Interviewer: The target is a family 1 glycosyl transferase from an unclassified Mesorhizobium, possibly just one domain of it: MLFIGHLGYPPNVDAAGRLARTILPRIRQALPDAKLVLAGRGPEPPVLALGGLPDVELVEDPESVAPLLSGAHLSIVPLRAGGGTRIKILEAMAWGVPVIATPLAAEGLGLVANDEVLLSASDEGLAAMAVQLSIDAGRRARQRVRAHQAVWARFGPQAIRDAIRIGLALESDGDDDQPSPSTP

The starting binder is this nanobody: QVQLQESGGGLVQAGGSLRLSCAASGNLDDLLMTGWYRQAPGKERELVAGILLSFIIEYADSVKGRFTISRDNAKNTVYLQMNSLKPEDTAVYYCAVALLLPTGGGKARPYWGQGTQVTVSS

Predicted complex (target, then binder):
Amino acid sequence: MLFIGHLGYPPNVDAAGRLARTILPRIRQALPDAKLVLAGRGPEPPVLALGGLPDVELVEDPESVAPLLSGAHLSIVPLRAGGGTRIKILEAMAWGVPVIATPLAAEGLGLVANDEVLLSASDEGLAAMAVQLSIDAGRRARQRVRAHQAVWARFGPQAIRDAIRIGLALESDGDDDQPSPSTP
Amino acid sequence: QVQLQESGGGLVQAGGSLRLSCAASGNLDDLLMTGWYRQAPGKERELVAGILLSFIIEYADSVKGRFTISRDNAKNTVYLQMNSLKPEDTAVYYCAVALLLPTGGGKARPYWGQGTQVTVSS
């Protein structure tokens, strides 16, 4: 189970603490071999202390997310406040890593709940979903495929080309809030 | 807001090399894509190379094997190494980033540099 983020940012410190001290112990009641990887830059002392807990690994200042994502069975994003996690959700999905998140963490992405992502606002719900994905290989495989397809359809090379073409047309119509190569 | 500054363009003979740089400043927390586009006279702007989600790399077919995109995270700078240049590579090259909109259902907003001219003489 993987969580990636800036480990000195207070919402991520809260998420890491709940993962290690509440969510992981509840998952381990059903899955005694479950482990947590906390990865990111700038870990504050509360997060550093979590690295000393059994079945918790802290990876400080990783150069790349690729090795972490290719080794992960699922990604969990239990944020209750703040933003800046949406890119991490999309990265996990693009790597074929199933995502479990709070509704706040996935807000604004337009993802299909119970298909592309699993959503719960509670630590107990997040733990239950982690157990479900770990036990049900068929469910996990289906979510992996649907999440990867959604990311590729929305953020793949063709979708980026389409968004830039639309942006160029909007710049021609005088959108003042976005800089344009055709408008200084 | 995001600001982009390109450098490294110029005149080069066919078969030569150039390295373009794009330094980015501002809030990049929601960075979906960074890359290079080009526009030749009378043509549409086209993707040359891009990095999506920090690891998915895409090249235009016409530049595969000759161009390499890379990023220096410490400097917030993206590079385009252009080798084996051809006259048909002559264009204005634009650095671009796309940031996720807060509430746009996964939509992204592009930001563009001013462009740098690359001219490849035969």

Numbering sequentially along each chain, how does it sit?

Designer: All structures and binding changes here are predictions, computed for each variant rather than measured. The nanobody's three CDR loops cover a mostly helical surface. CDR1 meets target R86, I87, F155 and I160, CDR2 reaches E91, W95 and P157, and CDR3 runs past R86 and G108. Framework residues rest against target I164.

Interviewer: The first mutation is L to I at position 52, in CDR2, where leucine contacts target G156 and I160. What happens?

Designer: Computed binding goes up, and this variant becomes the template for further mutations. Isoleucine keeps I160 and trades G156 for P157. Branching nearer the backbone may suit this nonpolar patch. Elsewhere, binder D29 meets target G84, and binder L100 gains a backbone hydrogen bond to target R86.

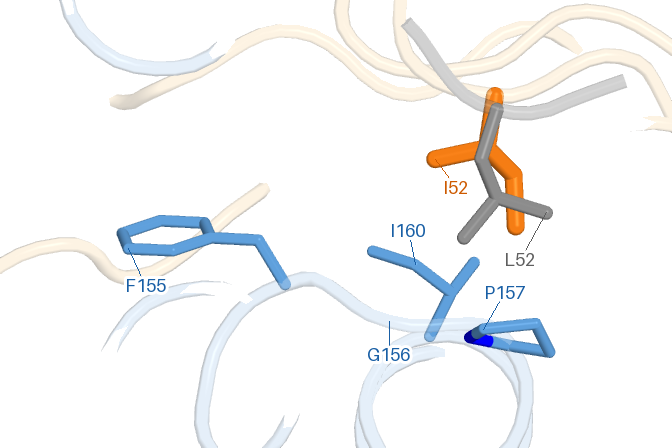
L to I at position 52 near target G156, P157 and I160, with the old side chain gray, the new one orange and target residues blue. These views use one predicted model apiece and draw its polar contacts as dashes; the text follows the consensus of the predictions, so the two can differ.

Interviewer: Now M to A at position 33, I to L at position 52 and L to I at position 101, together. M33 touches target I160, I52 touches P157 and I160, and L101's backbone hydrogen-bonds to R86.

Designer: The combination ranks worse and is dropped. Alanine hardly reaches I160, leucine returns to G156 and I160, and I101 only grazes G108. The binder shifts, losing CDR3 backbone bonds to R86. Those losses may matter, but no single mutation can be blamed.

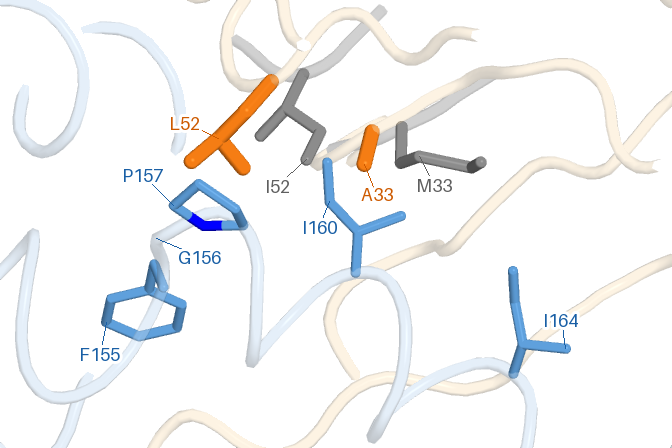
I to L at position 52 and M to A at position 33, near target P157, I160 and I164.

Interviewer: What about D to S at position 29? That CDR1 aspartate lies against target G84.

Designer: Computed binding is essentially unchanged, so the template keeps aspartate. Serine just brushes target I87, suggesting that the G84 contact contributes little.

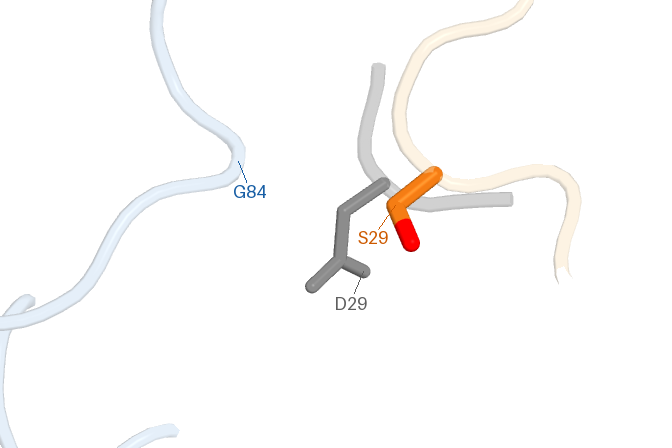
D to S at position 29, beside target G84.

Interviewer: Also in CDR1, L32 contacts target I87, F155 and I160. How does L to I at position 32 fare?

Designer: It is predicted to bind more tightly and joins the template. Isoleucine has the same three partners, while binder P110 picks up target I164. A better fit in this hydrophobic cluster is plausible, though the contacts don't settle it.

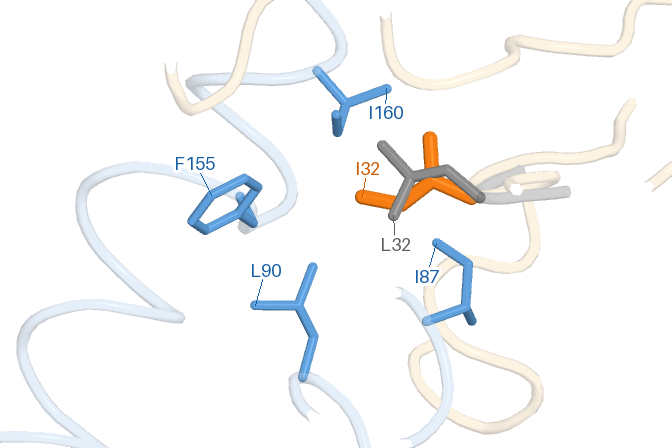
L to I at position 32, among target I87, F155 and I160.

Interviewer: In the template, CDR2's E58 lies against target R161 and forms a salt bridge with it. And with E to D at position 58?

Designer: It ranks about the same, and glutamate stays. The shorter aspartate still makes the salt bridge and rests on target P157, so either acid appears to serve.

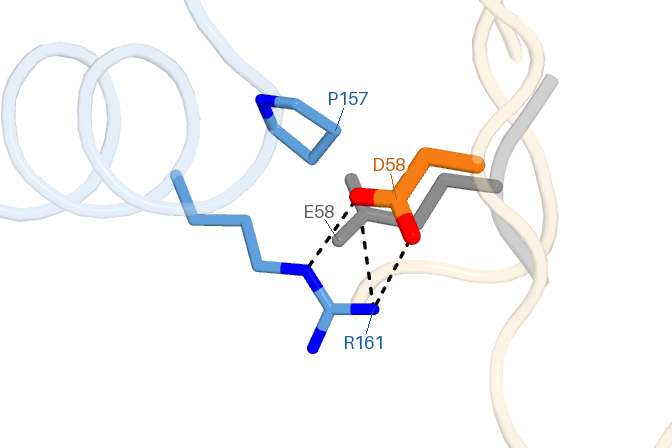
E to D at position 58, with target P157 and R161.

Interviewer: Take L to F at position 53, where the CDR2 leucine touches target L90 and E91.

Designer: That is computed to be unfavorable, so the template stands. The ring adds target I87, A94, V151 and F155, and binder S54 gains a backbone bond to E91. However, binder L100 loses its bond to R86, and binder A98 leaves I164. With these neighbors, accommodating the ring may cost more than it returns.

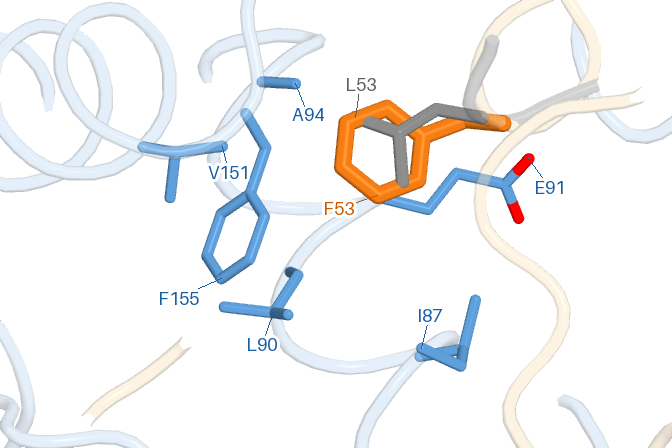
L to F at position 53, surrounded by target I87, L90, E91, A94, V151 and F155.

Interviewer: CDR1's D30 forms a salt bridge with target R86. What does D to L at position 30 do?

Designer: Computed binding goes down sharply, and aspartate is retained. Leucine is similar in size but uncharged, and only skims R86 and I87. Binder L100's bond to R86 also disappears, as does I32's contact with I87. The charge pair probably anchors this region.

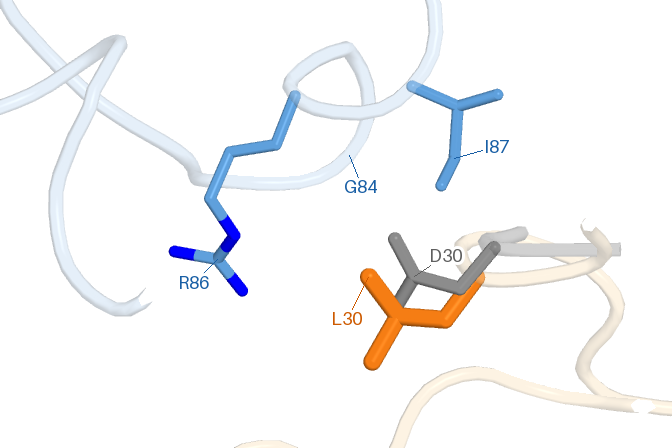
D to L at position 30, near target G84, R86 and I87.

Interviewer: How about I to V at position 32, where isoleucine touches target I87, F155 and I160?

Designer: The variant is predicted to bind more weakly and is set aside. Valine keeps I87 and I160 but misses F155. Being one carbon smaller, it likely underfills the space.

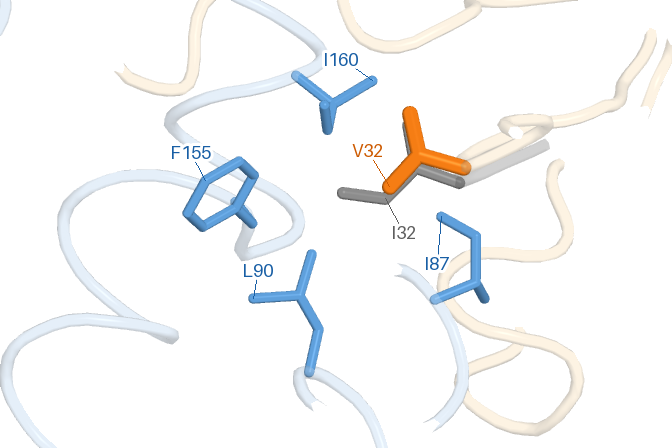
I to V at position 32, facing target I87, F155 and I160.

Interviewer: In CDR3, L100 contacts target R86, I87 and F155, and its backbone bonds to R86. What follows from L to R at position 100?

Designer: It ranks far worse, so leucine remains. Arginine keeps those neighbors and adds target L109, but brings its positive charge close to R86, and binder D30's salt bridge is lost. Repulsion is the likely cause.

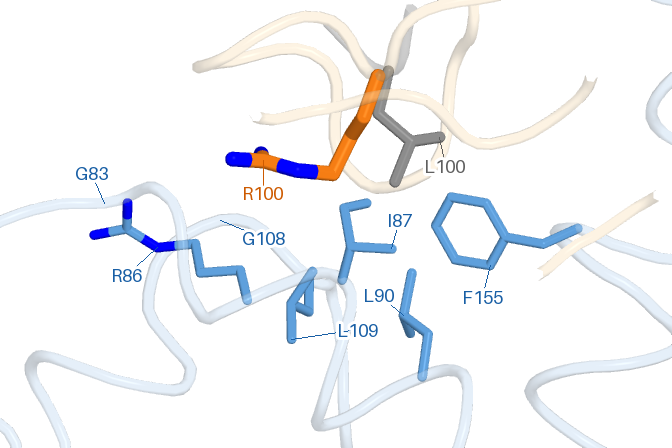
L to R at position 100, near target R86, I87, L109 and F155.

Interviewer: And replacing that same leucine through L to N at position 100?

Designer: This is predicted to bind much worse and isn't kept. Asparagine makes only glancing contact with target L109 and F155, the binder moves, and its I32 loses target I160. Avoiding positive charge seems insufficient; the site probably needs a sizeable nonpolar side chain.

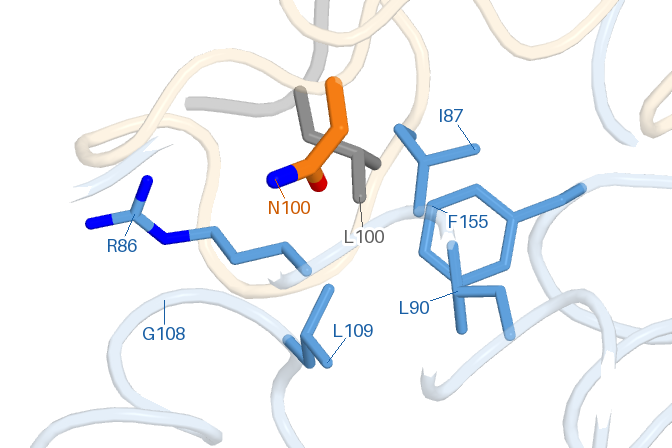
L to N at position 100, near target R86, L109 and F155.

Interviewer: Consider D to S at position 29, I to F at position 32 and G to A at position 106 together. D29 touches target G84, I32 touches I87, F155 and I160, and CDR3's G106 lightly brushes R154, F155, I160 and A163.

Designer: The set is computed to be strongly unfavorable, leaving the template as it was. Serine grazes G84 and I87, phenylalanine keeps isoleucine's partners, and alanine meets F155. Binder L47 and E58 stop packing against target R161. Serine alone was neutral earlier, so I suspect the added bulk at 32 or 106, but can't separate them.

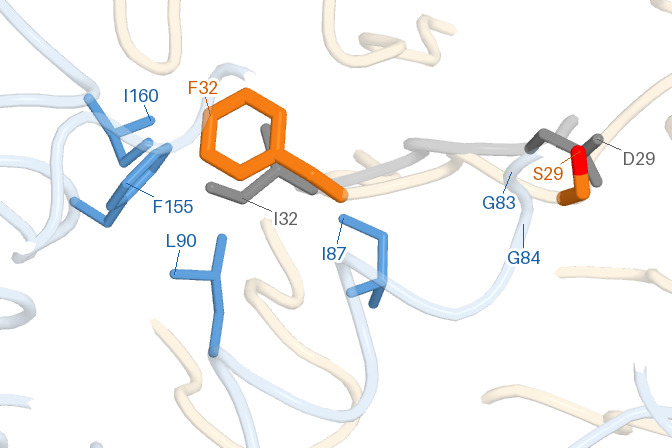
I to F at position 32 and D to S at position 29, near target G84, I87, F155 and I160.

Interviewer: What does I to L at position 52 do alone? Isoleucine there contacts target P157 and I160.

Designer: Computed binding goes down, and isoleucine stays. Leucine touches both and adds G156, yet binder M33 loses target I164 and binder I56 loses P157. Together with the first variant, this suggests isoleucine's shape seats the surrounding residues better.

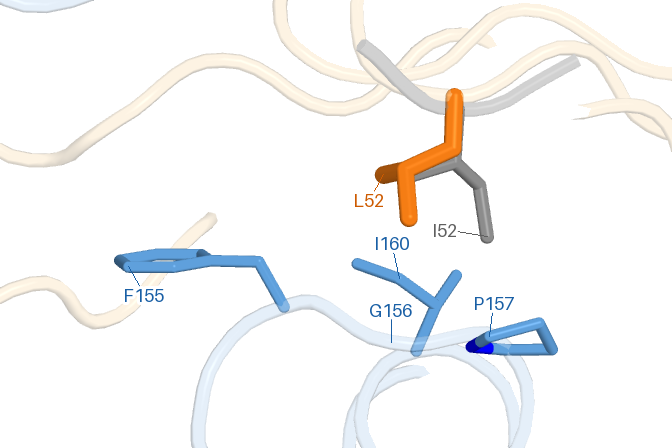
I to L at position 52, against target G156, P157 and I160.

Interviewer: CDR2's F55 rests on target A94 and W95. What comes of F to T at position 55?

Designer: It is predicted to bind far more weakly, so phenylalanine is kept. Threonine still touches W95 and even hydrogen-bonds to it, but loses A94. One polar bond apparently cannot replace the ring's broad hydrophobic surface.

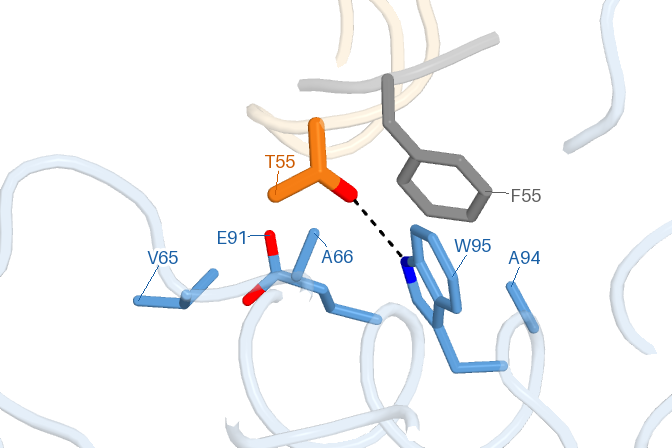
F to T at position 55, near target E91, A94 and W95.

Interviewer: Then E to M at position 58, replacing the glutamate paired with target R161?

Designer: That ranks worse and isn't carried forward. Methionine lies on target P157 but cannot form the salt bridge. Since aspartate was tolerated, charge probably matters more than length here.

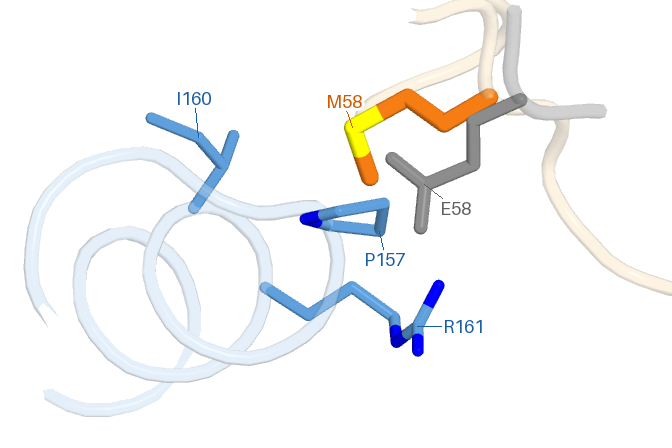
E to M at position 58, with target P157 and R161.

Interviewer: Now combine L to F at position 53, E to D at position 58 and L to M at position 100. L53 touches target L90 and E91, E58 pairs with R161, and L100 contacts R86, I87 and F155, with a backbone bond to R86.

Designer: This variant is predicted to bind better and becomes the template. F53 again reaches I87, L90, E91, A94, V151 and F155. D58 keeps the salt bridge, and M100 lies against R86, I87 and L109. Binder S54 and Y59 gain backbone bonds to target E91 and R161 respectively, while those from 100 and 101 to R86 are lost.

Alone, F53 was unfavorable and D58 neutral. Flexible methionine, no longer on F155, may make room for the ring, but it was never tried alone, so the credit belongs to the set.

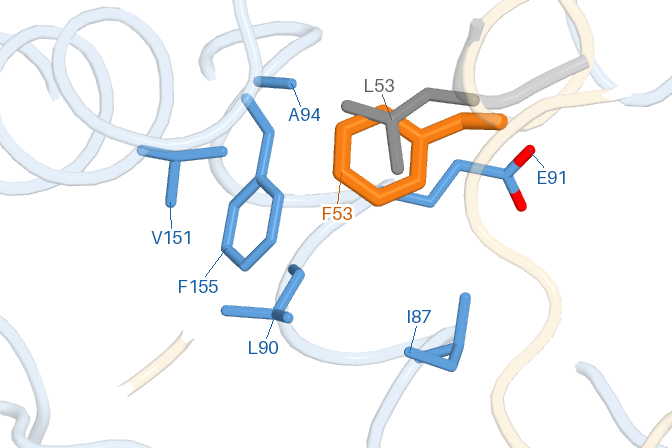
L to F at position 53, beside target I87, L90, E91, A94, V151 and F155.

Interviewer: Which design is best overall?

Designer: That last variant, carrying I32, I52, F53, D58 and M100. It ranks far better than the start, and its interface is confidently predicted. Its sequence is: QVQLQESGGGLVQAGGSLRLSCAASGNLDDLIMTGWYRQAPGKERELVAGIIFSFIIDYADSVKGRFTISRDNAKNTVYLQMNSLKPEDTAVYYCAVALMLPTGGGKARPYWGQGTQVTVSS

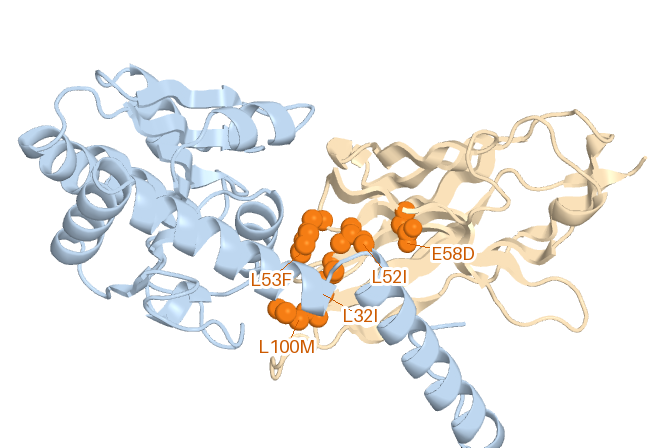
The final complex, with the target pale blue, the binder pale orange and side chains that differ from the start as orange spheres.

Interviewer: So what does this target want from a binder?

Designer: The predictions favor hydrophobic packing flanked by two charge pairs: binder D30 with target R86, and either acid at 58 with target R161. Between them, they favor isoleucine at 32 and 52 against the target's F155 to I160 stretch, and a large nonpolar residue at 100, leucine or methionine, beside target I87. Phenylalanine suits 55, against target W95, but is favored at 53 only in the company of D58 and M100. Position 29 looks tolerant.

They argue against removing either acid, shrinking 32 or 55, or placing arginine or asparagine at 100. Extra contacts alone don't ensure better predicted binding, especially when neighboring residues lose theirs.